# A nanobody against fluorescence recovery protein, mutation by mutation

The surface this nanobody covered on cyanobacterial fluorescence recovery protein was mostly helical: a patch of leucine, alanine, methionine and valine side chains, bordered by acidic residues and arginines.

Target sequence: MQVSDVEWSQAEQTIAKAAFEKAYEREMNALIEQVRGQASTIETLKDVWQLHDFLSAKRHDMDGKYDYQYASLIFVFATLVKEGWLYLDELEGLAADKLMKVAVLSRME

Starting nanobody: EVQLVESGGGLVQAGGSLRLSCAASGFTSSKYLSGWYRQAPGKQRVVVASIVNSGDTYYPDSVKGRFTISRDNAKNTVYLQMNSLKPEDTAVYYCAKVDMGRRMSLHWGQGTQVTVSS

Predicted starting complex, target first:
Amino acid sequence: MQVSDVEWSQAEQTIAKAAFEKAYEREMNALIEQVRGQASTIETLKDVWQLHDFLSAKRHDMDGKYDYQYASLIFVFATLVKEGWLYLDELEGLAADKLMKVAVLSRME
Amino acid sequence: EVQLVESGGGLVQAGGSLRLSCAASGFTSSKYLSGWYRQAPGKQRVVVASIVNSGDTYYPDSVKGRFTISRDNAKNTVYLQMNSLKPEDTAVYYCAKVDMGRRMSLHWGQGTQVTVSS
């Protein structure tokens, strides 16, 4: 059963939006800090291209991962929990099926 | 050390009932989910019931009205009452518990076989 077929209540929408935005802010802040650190150690043109390659890959990752569509949200949250940008208890208030699906999917390889 | 032990499986005729138990030891979280999953031969493991800390429950349509999840927090035990059993309910049944704390963890029991004969 795809959890994406399940309706999201207004209360659940509020929880989902807050969790999504919190995870994005955490990852954004971590990225900014990492860029600042890498930039401080640039010495050669090769270092500059390595930073470019890192940013290109990271932007692609974030653009694909942060997909705020209700059909995608269970998978989005499972990915964010797996990667450590979101804690499962920040989704407290979601229905039992949604919480369990996020928990199980976040542990899948 | 968290351990989940299922019991109560067995052979039953169609239309019959079974009650599964899942006793947890070493599980002390104040925020948790509990659930029952089943896996038929050659199939993926799928949810048949879950319960959140508040007491809210979930059942897929295939078992709704026939299966009931419940818990006894004093015994650290979760139950699955299965009524009106059908041959398609034949599977290995697993209990699962999720600690919803900052270090989220998911624990599975070893499974108990349920066989429903026609």

Every structure and binding outcome here came from computation, not experiment. Numbering is sequential along each chain, with no antibody scheme, and residues belong to the binder unless marked as the target's.

At the start, L33, Y37, V98, M100, M104, L106 and W108 covered target L88, L99, M100, A103 and V104. CDR2 lay against target A96 and D97, while K31 formed a salt bridge with target E92.

## The hydrophobic patch and its border

The first mutant, G to A at position 35 with M to Y at position 104, yielded a looser predicted binder. A35 pressed on target M100, which glycine had only grazed, and V98 reached it too. Y104 kept the methionine's contacts with target L88 and R107, adding packing on target V81 and A103 and a hydrogen bond to target S106. These richer contacts did not explain the decline.

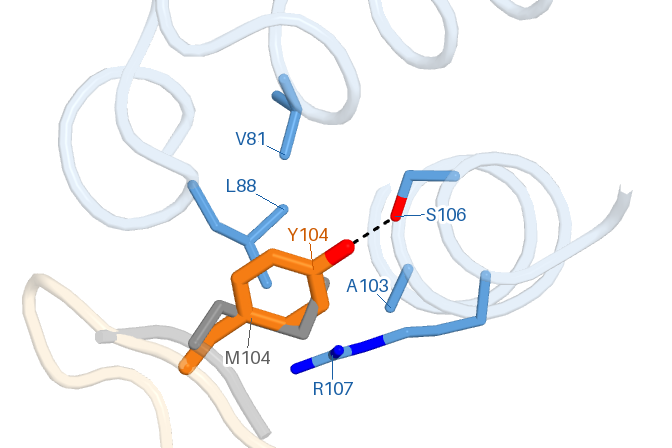
M to Y at position 104, with the old side chain in gray, the new one in orange, and target V81, L88, A103, S106 and R107 in blue. Throughout, dashed lines are the polar contacts of just the one model drawn; some don't hold up in repeat predictions, and the text doesn't count them.

With L to D at position 33, the nanobody performed far worse in the model than the starting design. This CDR1 leucine had rested on target L99 and M100, and the mutant could not be placed reliably. Burying a carboxylate against nonpolar side chains was probably too costly.

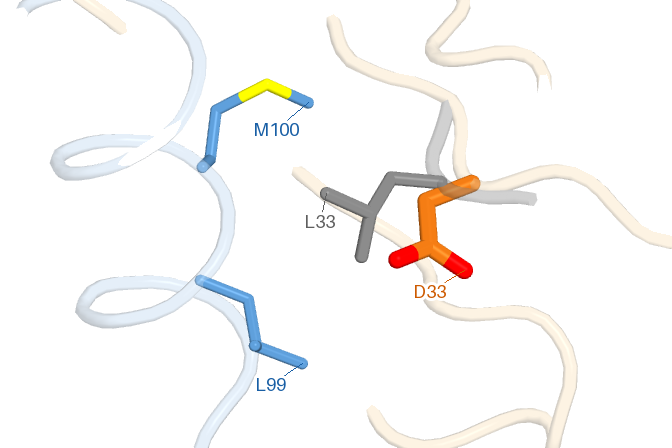
L to D at position 33, overlaid on the earlier pose beside target L99 and M100.

For S to F at position 50, the computed verdict was strongly unfavorable. The small CDR2 serine had sat against target A96, and with phenylalanine no convincing complex emerged, suggesting there was no room for a ring.

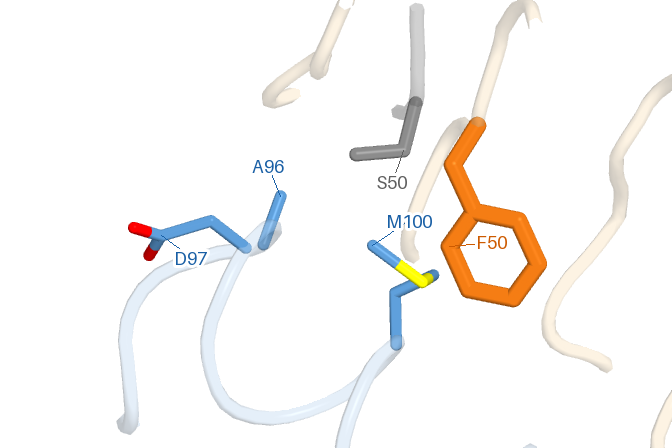
S to F at position 50, near target A96, D97 and M100.

## Around CDR1, CDR2 and the CDR3 rim

S to A at position 29 with Y to N at position 32 was predicted to enhance affinity, and this became the best design so far. Neither CDR1 position touched the target steadily before or after, so the contacts offered no explanation. An effect on loop shape was possible.

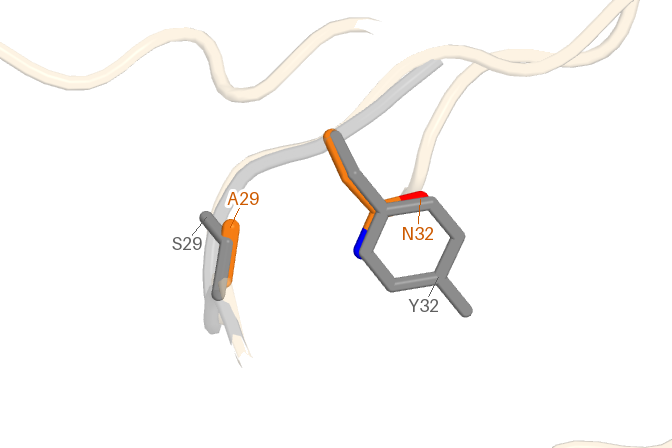
S to A at position 29 and Y to N at position 32, with no target residue close enough to draw.

On that new background, S to G at position 50 yielded a much looser modelled binder. Serine had brushed target A96, D97 and M100, whereas glycine made no lasting contact. Since phenylalanine had also fared badly, serine perhaps filled a small space or steadied the strand.

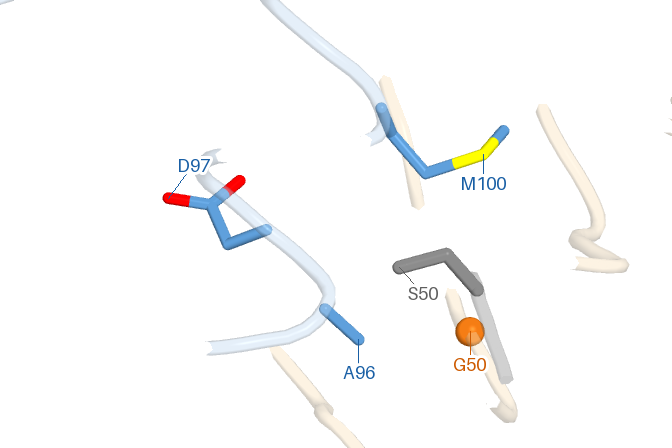
S to G at position 50, near target A96, D97 and M100.

The form with T to I at position 57 and R to F at position 102 performed far worse in the prediction. Residue 57 skimmed target A96 either way. F102 still lay on target Y87 and removed a positive charge near target R26, but gave up the salt bridge to target E90. That bridge may have outweighed the repulsion, though the mutations were not separated. New contacts from V52 to target L99 and from D56 to the backbone of target A96 did not compensate.

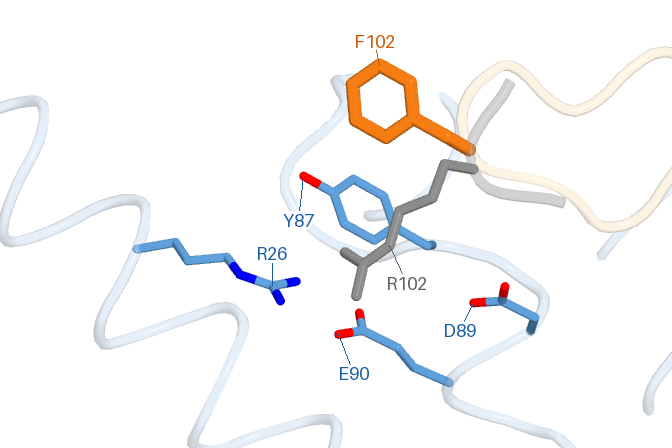
R to F at position 102, with target R26, Y87, D89 and E90.

For L to F at position 33 with L to R at position 106, the predicted verdict was heavily unfavorable. L33 had covered target L99 and M100, and L106 had leaned on target V104 and R107. The mutant had no dependable binding mode. Crowding at 33 and repulsion between R106 and target R107 were both plausible causes.

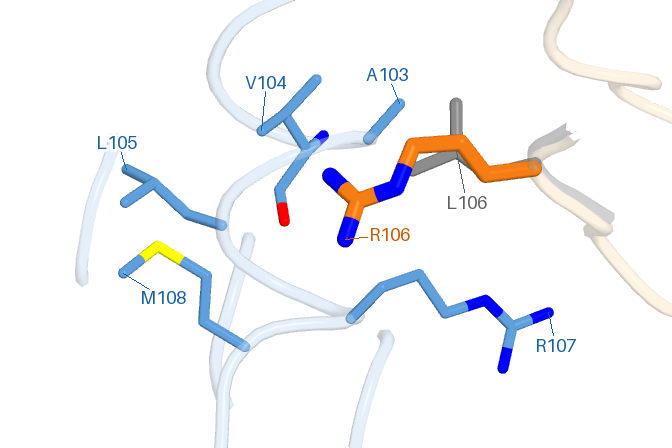
L to R at position 106, overlaid on the earlier pose near target A103, V104 and R107.

S to K at position 50 was predicted to reduce affinity sharply. The serine's light contacts gave way to an uncertain pose. Target D97 might have seemed a partner for lysine, but the long, charged chain probably did not fit.

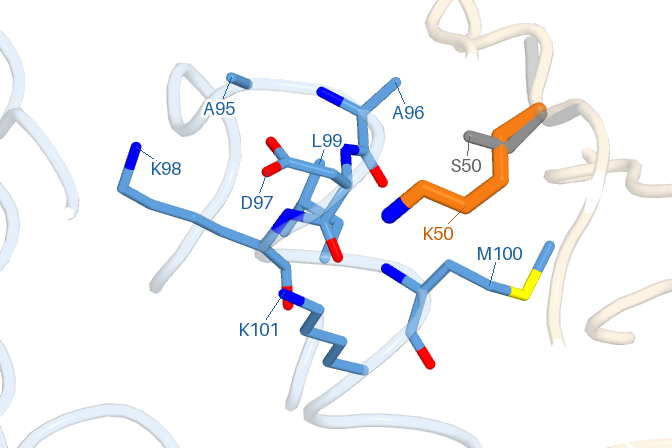
S to K at position 50, overlaid on the earlier pose near target A96, D97 and M100.

S to Y at position 50 with R to I at position 102 yielded a far looser predicted binder. The model found no trustworthy arrangement after losing the small serine beside target A96 and the arginine paired with target E90. The result matched the earlier trouble with bulk at 50, although either mutation could have contributed.

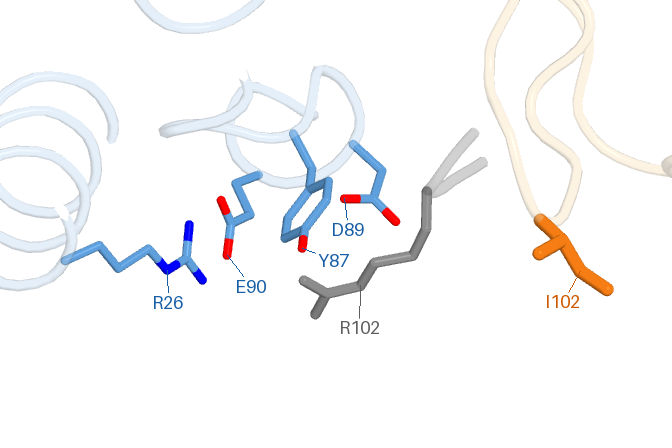
R to I at position 102, overlaid on the earlier pose with target R26, Y87, D89 and E90.

On its own, L to F at position 33 performed far worse in the model than the best design so far. Packing on target L99 and M100 again gave way to an unreliable pose, so this mutation sufficed without arginine at 106. The site apparently needed leucine's shape as well as its hydrophobicity.

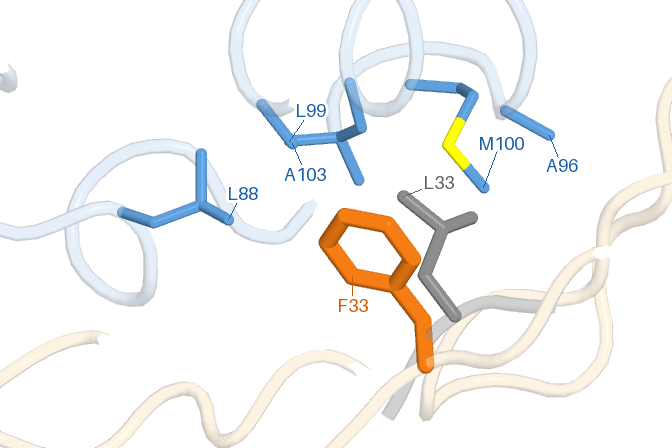
L to F at position 33, among target L88, A96, L99, M100 and A103.

## CDR2 beside target E92 and A96

For N to Y at position 53, the computed verdict was favorable, and the mutation was carried forward. Asparagine had made no steady contact, but tyrosine both packed against target E92 and hydrogen bonded to it. Its longer reach and hydroxyl likely suited that acidic loop residue. Nearby, V52 gained target L99, and D56 and Y58 engaged target A96, although binder M100 lost a backbone hydrogen bond with target D89.

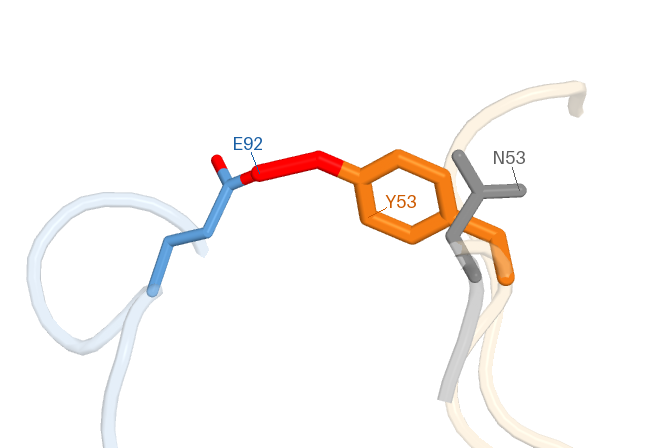
N to Y at position 53, beside target E92.

V to S at position 52 was predicted to roughly preserve affinity, and valine was retained. It had rested on target A96 and L99, whereas serine only grazed the alanine. S50 and Y58 also lost some packing, while K31 gained packing on target E92, perhaps offsetting the losses.

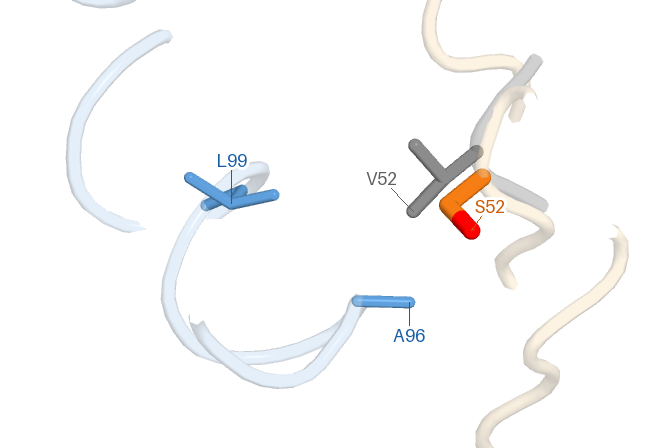
V to S at position 52, with target A96 and L99.

## CDR3 and the neighboring loops

M to G at position 100 with L to Q at position 106 yielded a far looser computed binder. Binder M100 had lain against target L88, and L106 against target V104 and R107. Without them, no reliable complex was found. Lost nonpolar surface or a floppier CDR3 could have been responsible, with neither mutation isolated.

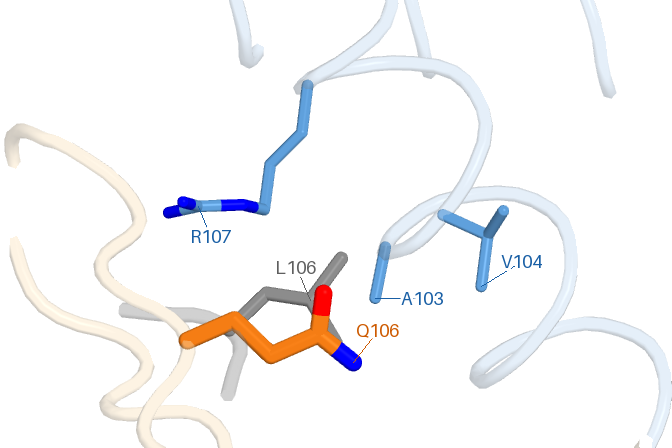
L to Q at position 106, near target A103, V104 and R107.

The form with V to I at position 98 performed worse in the model. Isoleucine kept the contact with target A103 and added target M100, but D56 lost its hydrogen bond to the backbone of target A96. Even one extra carbon may have shifted how the nanobody sat.

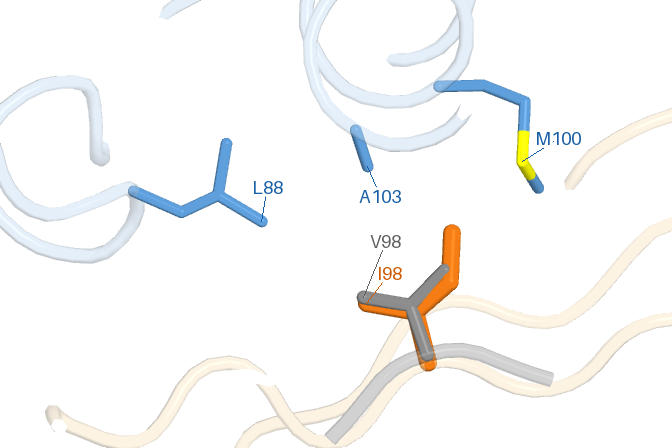
V to I at position 98, with target L88, M100 and A103.

For S to T at position 54 with R to P at position 103, the predicted verdict was favorable, and both joined the best design so far. Neither the old nor the new residues held a target contact, leaving the gain unexplained. Proline might have stiffened CDR3, but threonine could also have mattered.

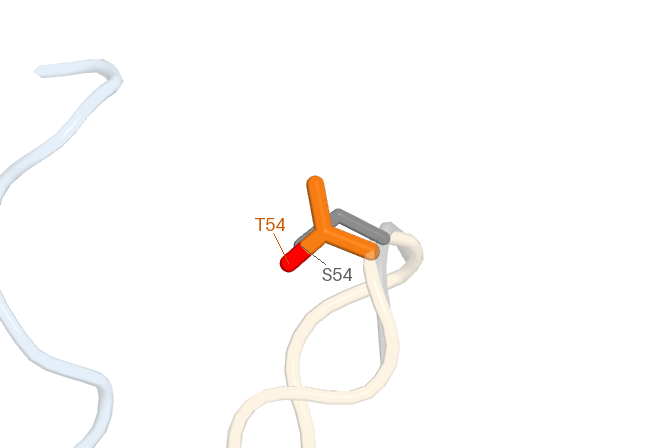
S to T at position 54, with no target residue close enough to draw.

L to V at position 33 with R to P at position 102 was predicted to reduce affinity greatly. Valine still touched target L99 and M100, and proline still touched target Y87, but the salt bridges R102 had by then made with target D89 and E90 disappeared. S50 and Y58 lost some packing, while binder M100 gained target D89. Both lost charge pairing and a less snug center may have counted.

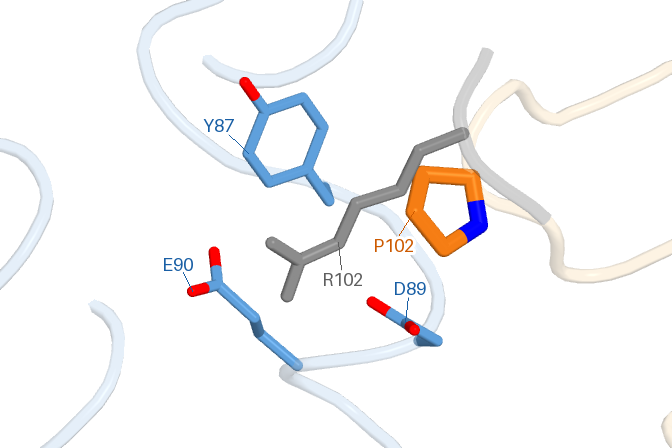
R to P at position 102, with target Y87, D89 and E90.

T to I at position 57 with R to P at position 102 yielded a looser predicted binder. Residue 57 still only skimmed target A96, the same salt bridges vanished, and binder M100 again reached target D89. The drop was smaller than in the previous mutant, suggesting that valine at 33 had cost more than isoleucine at 57.

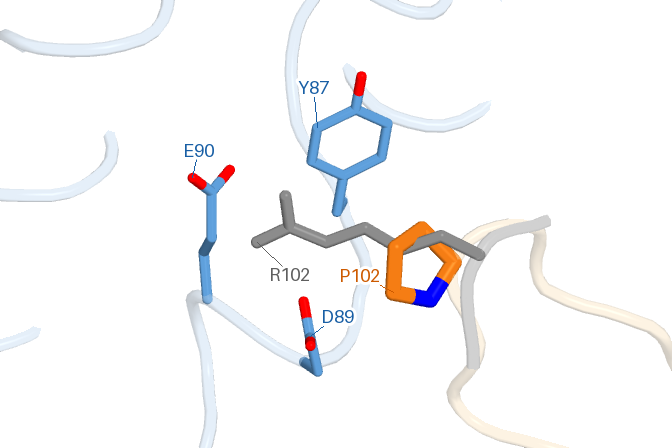
R to P at position 102 in this mutant, beside target Y87, D89 and E90.

With V to Y at position 98, the nanobody performed far worse in the prediction. Tyrosine reached target L88 as well as A103, and Y37 and M104 found new packing. However, D56 lost its hydrogen bond, binder M100 left target L99, and M104 left target A103. As with isoleucine, added bulk seemed to disturb the surrounding fit.

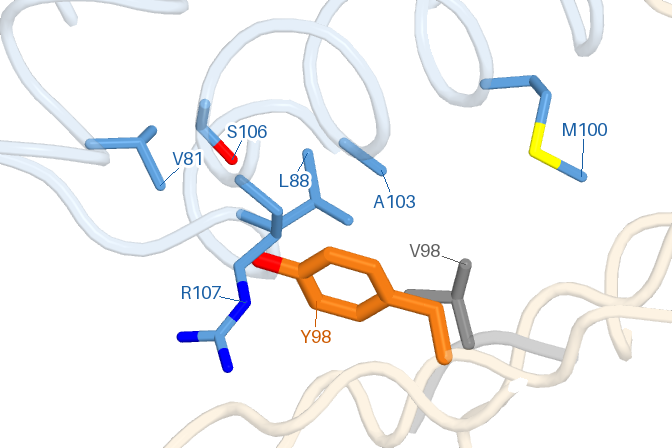
V to Y at position 98, near target L88, M100, A103 and R107.

For K to G at position 31 with V to D at position 52, the computed verdict was strongly unfavorable. Glycine gave up the salt bridge to target E92, and aspartate kept target A96 but not target L99. S50 and Y58 lost packing, while V98 and binder M100 gained some. Since serine had been tolerated at 52, charge was a likely cause: both mutations made the binder more negative beside an acidic surface.

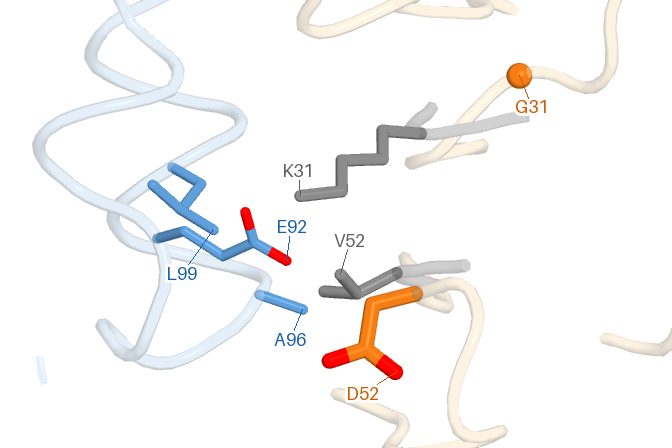
V to D at position 52 and K to G at position 31, with target E92, A96 and L99.

## The whole interface

The best design overall carried S to A at position 29, Y to N at 32, N to Y at 53, S to T at 54 and R to P at 103. It was predicted to bind far better than the start, with a confidently modelled interface. Of the new residues, only Y53 contacted the target steadily.

Final nanobody: EVQLVESGGGLVQAGGSLRLSCAASGFTASKNLSGWYRQAPGKQRVVVASIVYTGDTYYPDSVKGRFTISRDNAKNTVYLQMNSLKPEDTAVYYCAKVDMGRPMSLHWGQGTQVTVSS

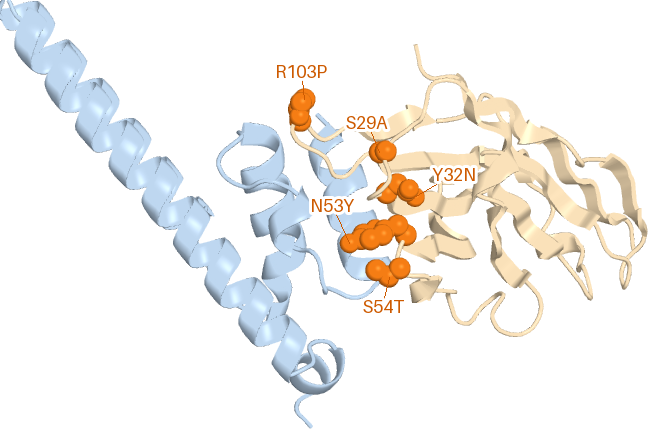
The final complex, with the target in pale blue, the binder in pale orange and the side chains that differ from the start as orange spheres.

The predictions favored a closely fitted nonpolar center: leucine at 33 on target L99 and M100, valine at 98 on target A103, and a small serine at 50. Binder Y37, M100, M104, L106 and W108 completed that surface. At the acidic rim, they favored K31 and Y53 facing target E92 and R102 facing target D89 and E90, though the evidence for the two basic residues came only from paired mutations. V52, D56 and Y58 covered the area around target A96, with serine tolerated at 52.

They disfavored extra bulk at 33, 50 or 98, charge in the center, glycine at 50, stripping CDR3 of hydrophobic side chains, and a more negative binder rim. The modelled gains came from keeping the center intact and changing loop positions around it.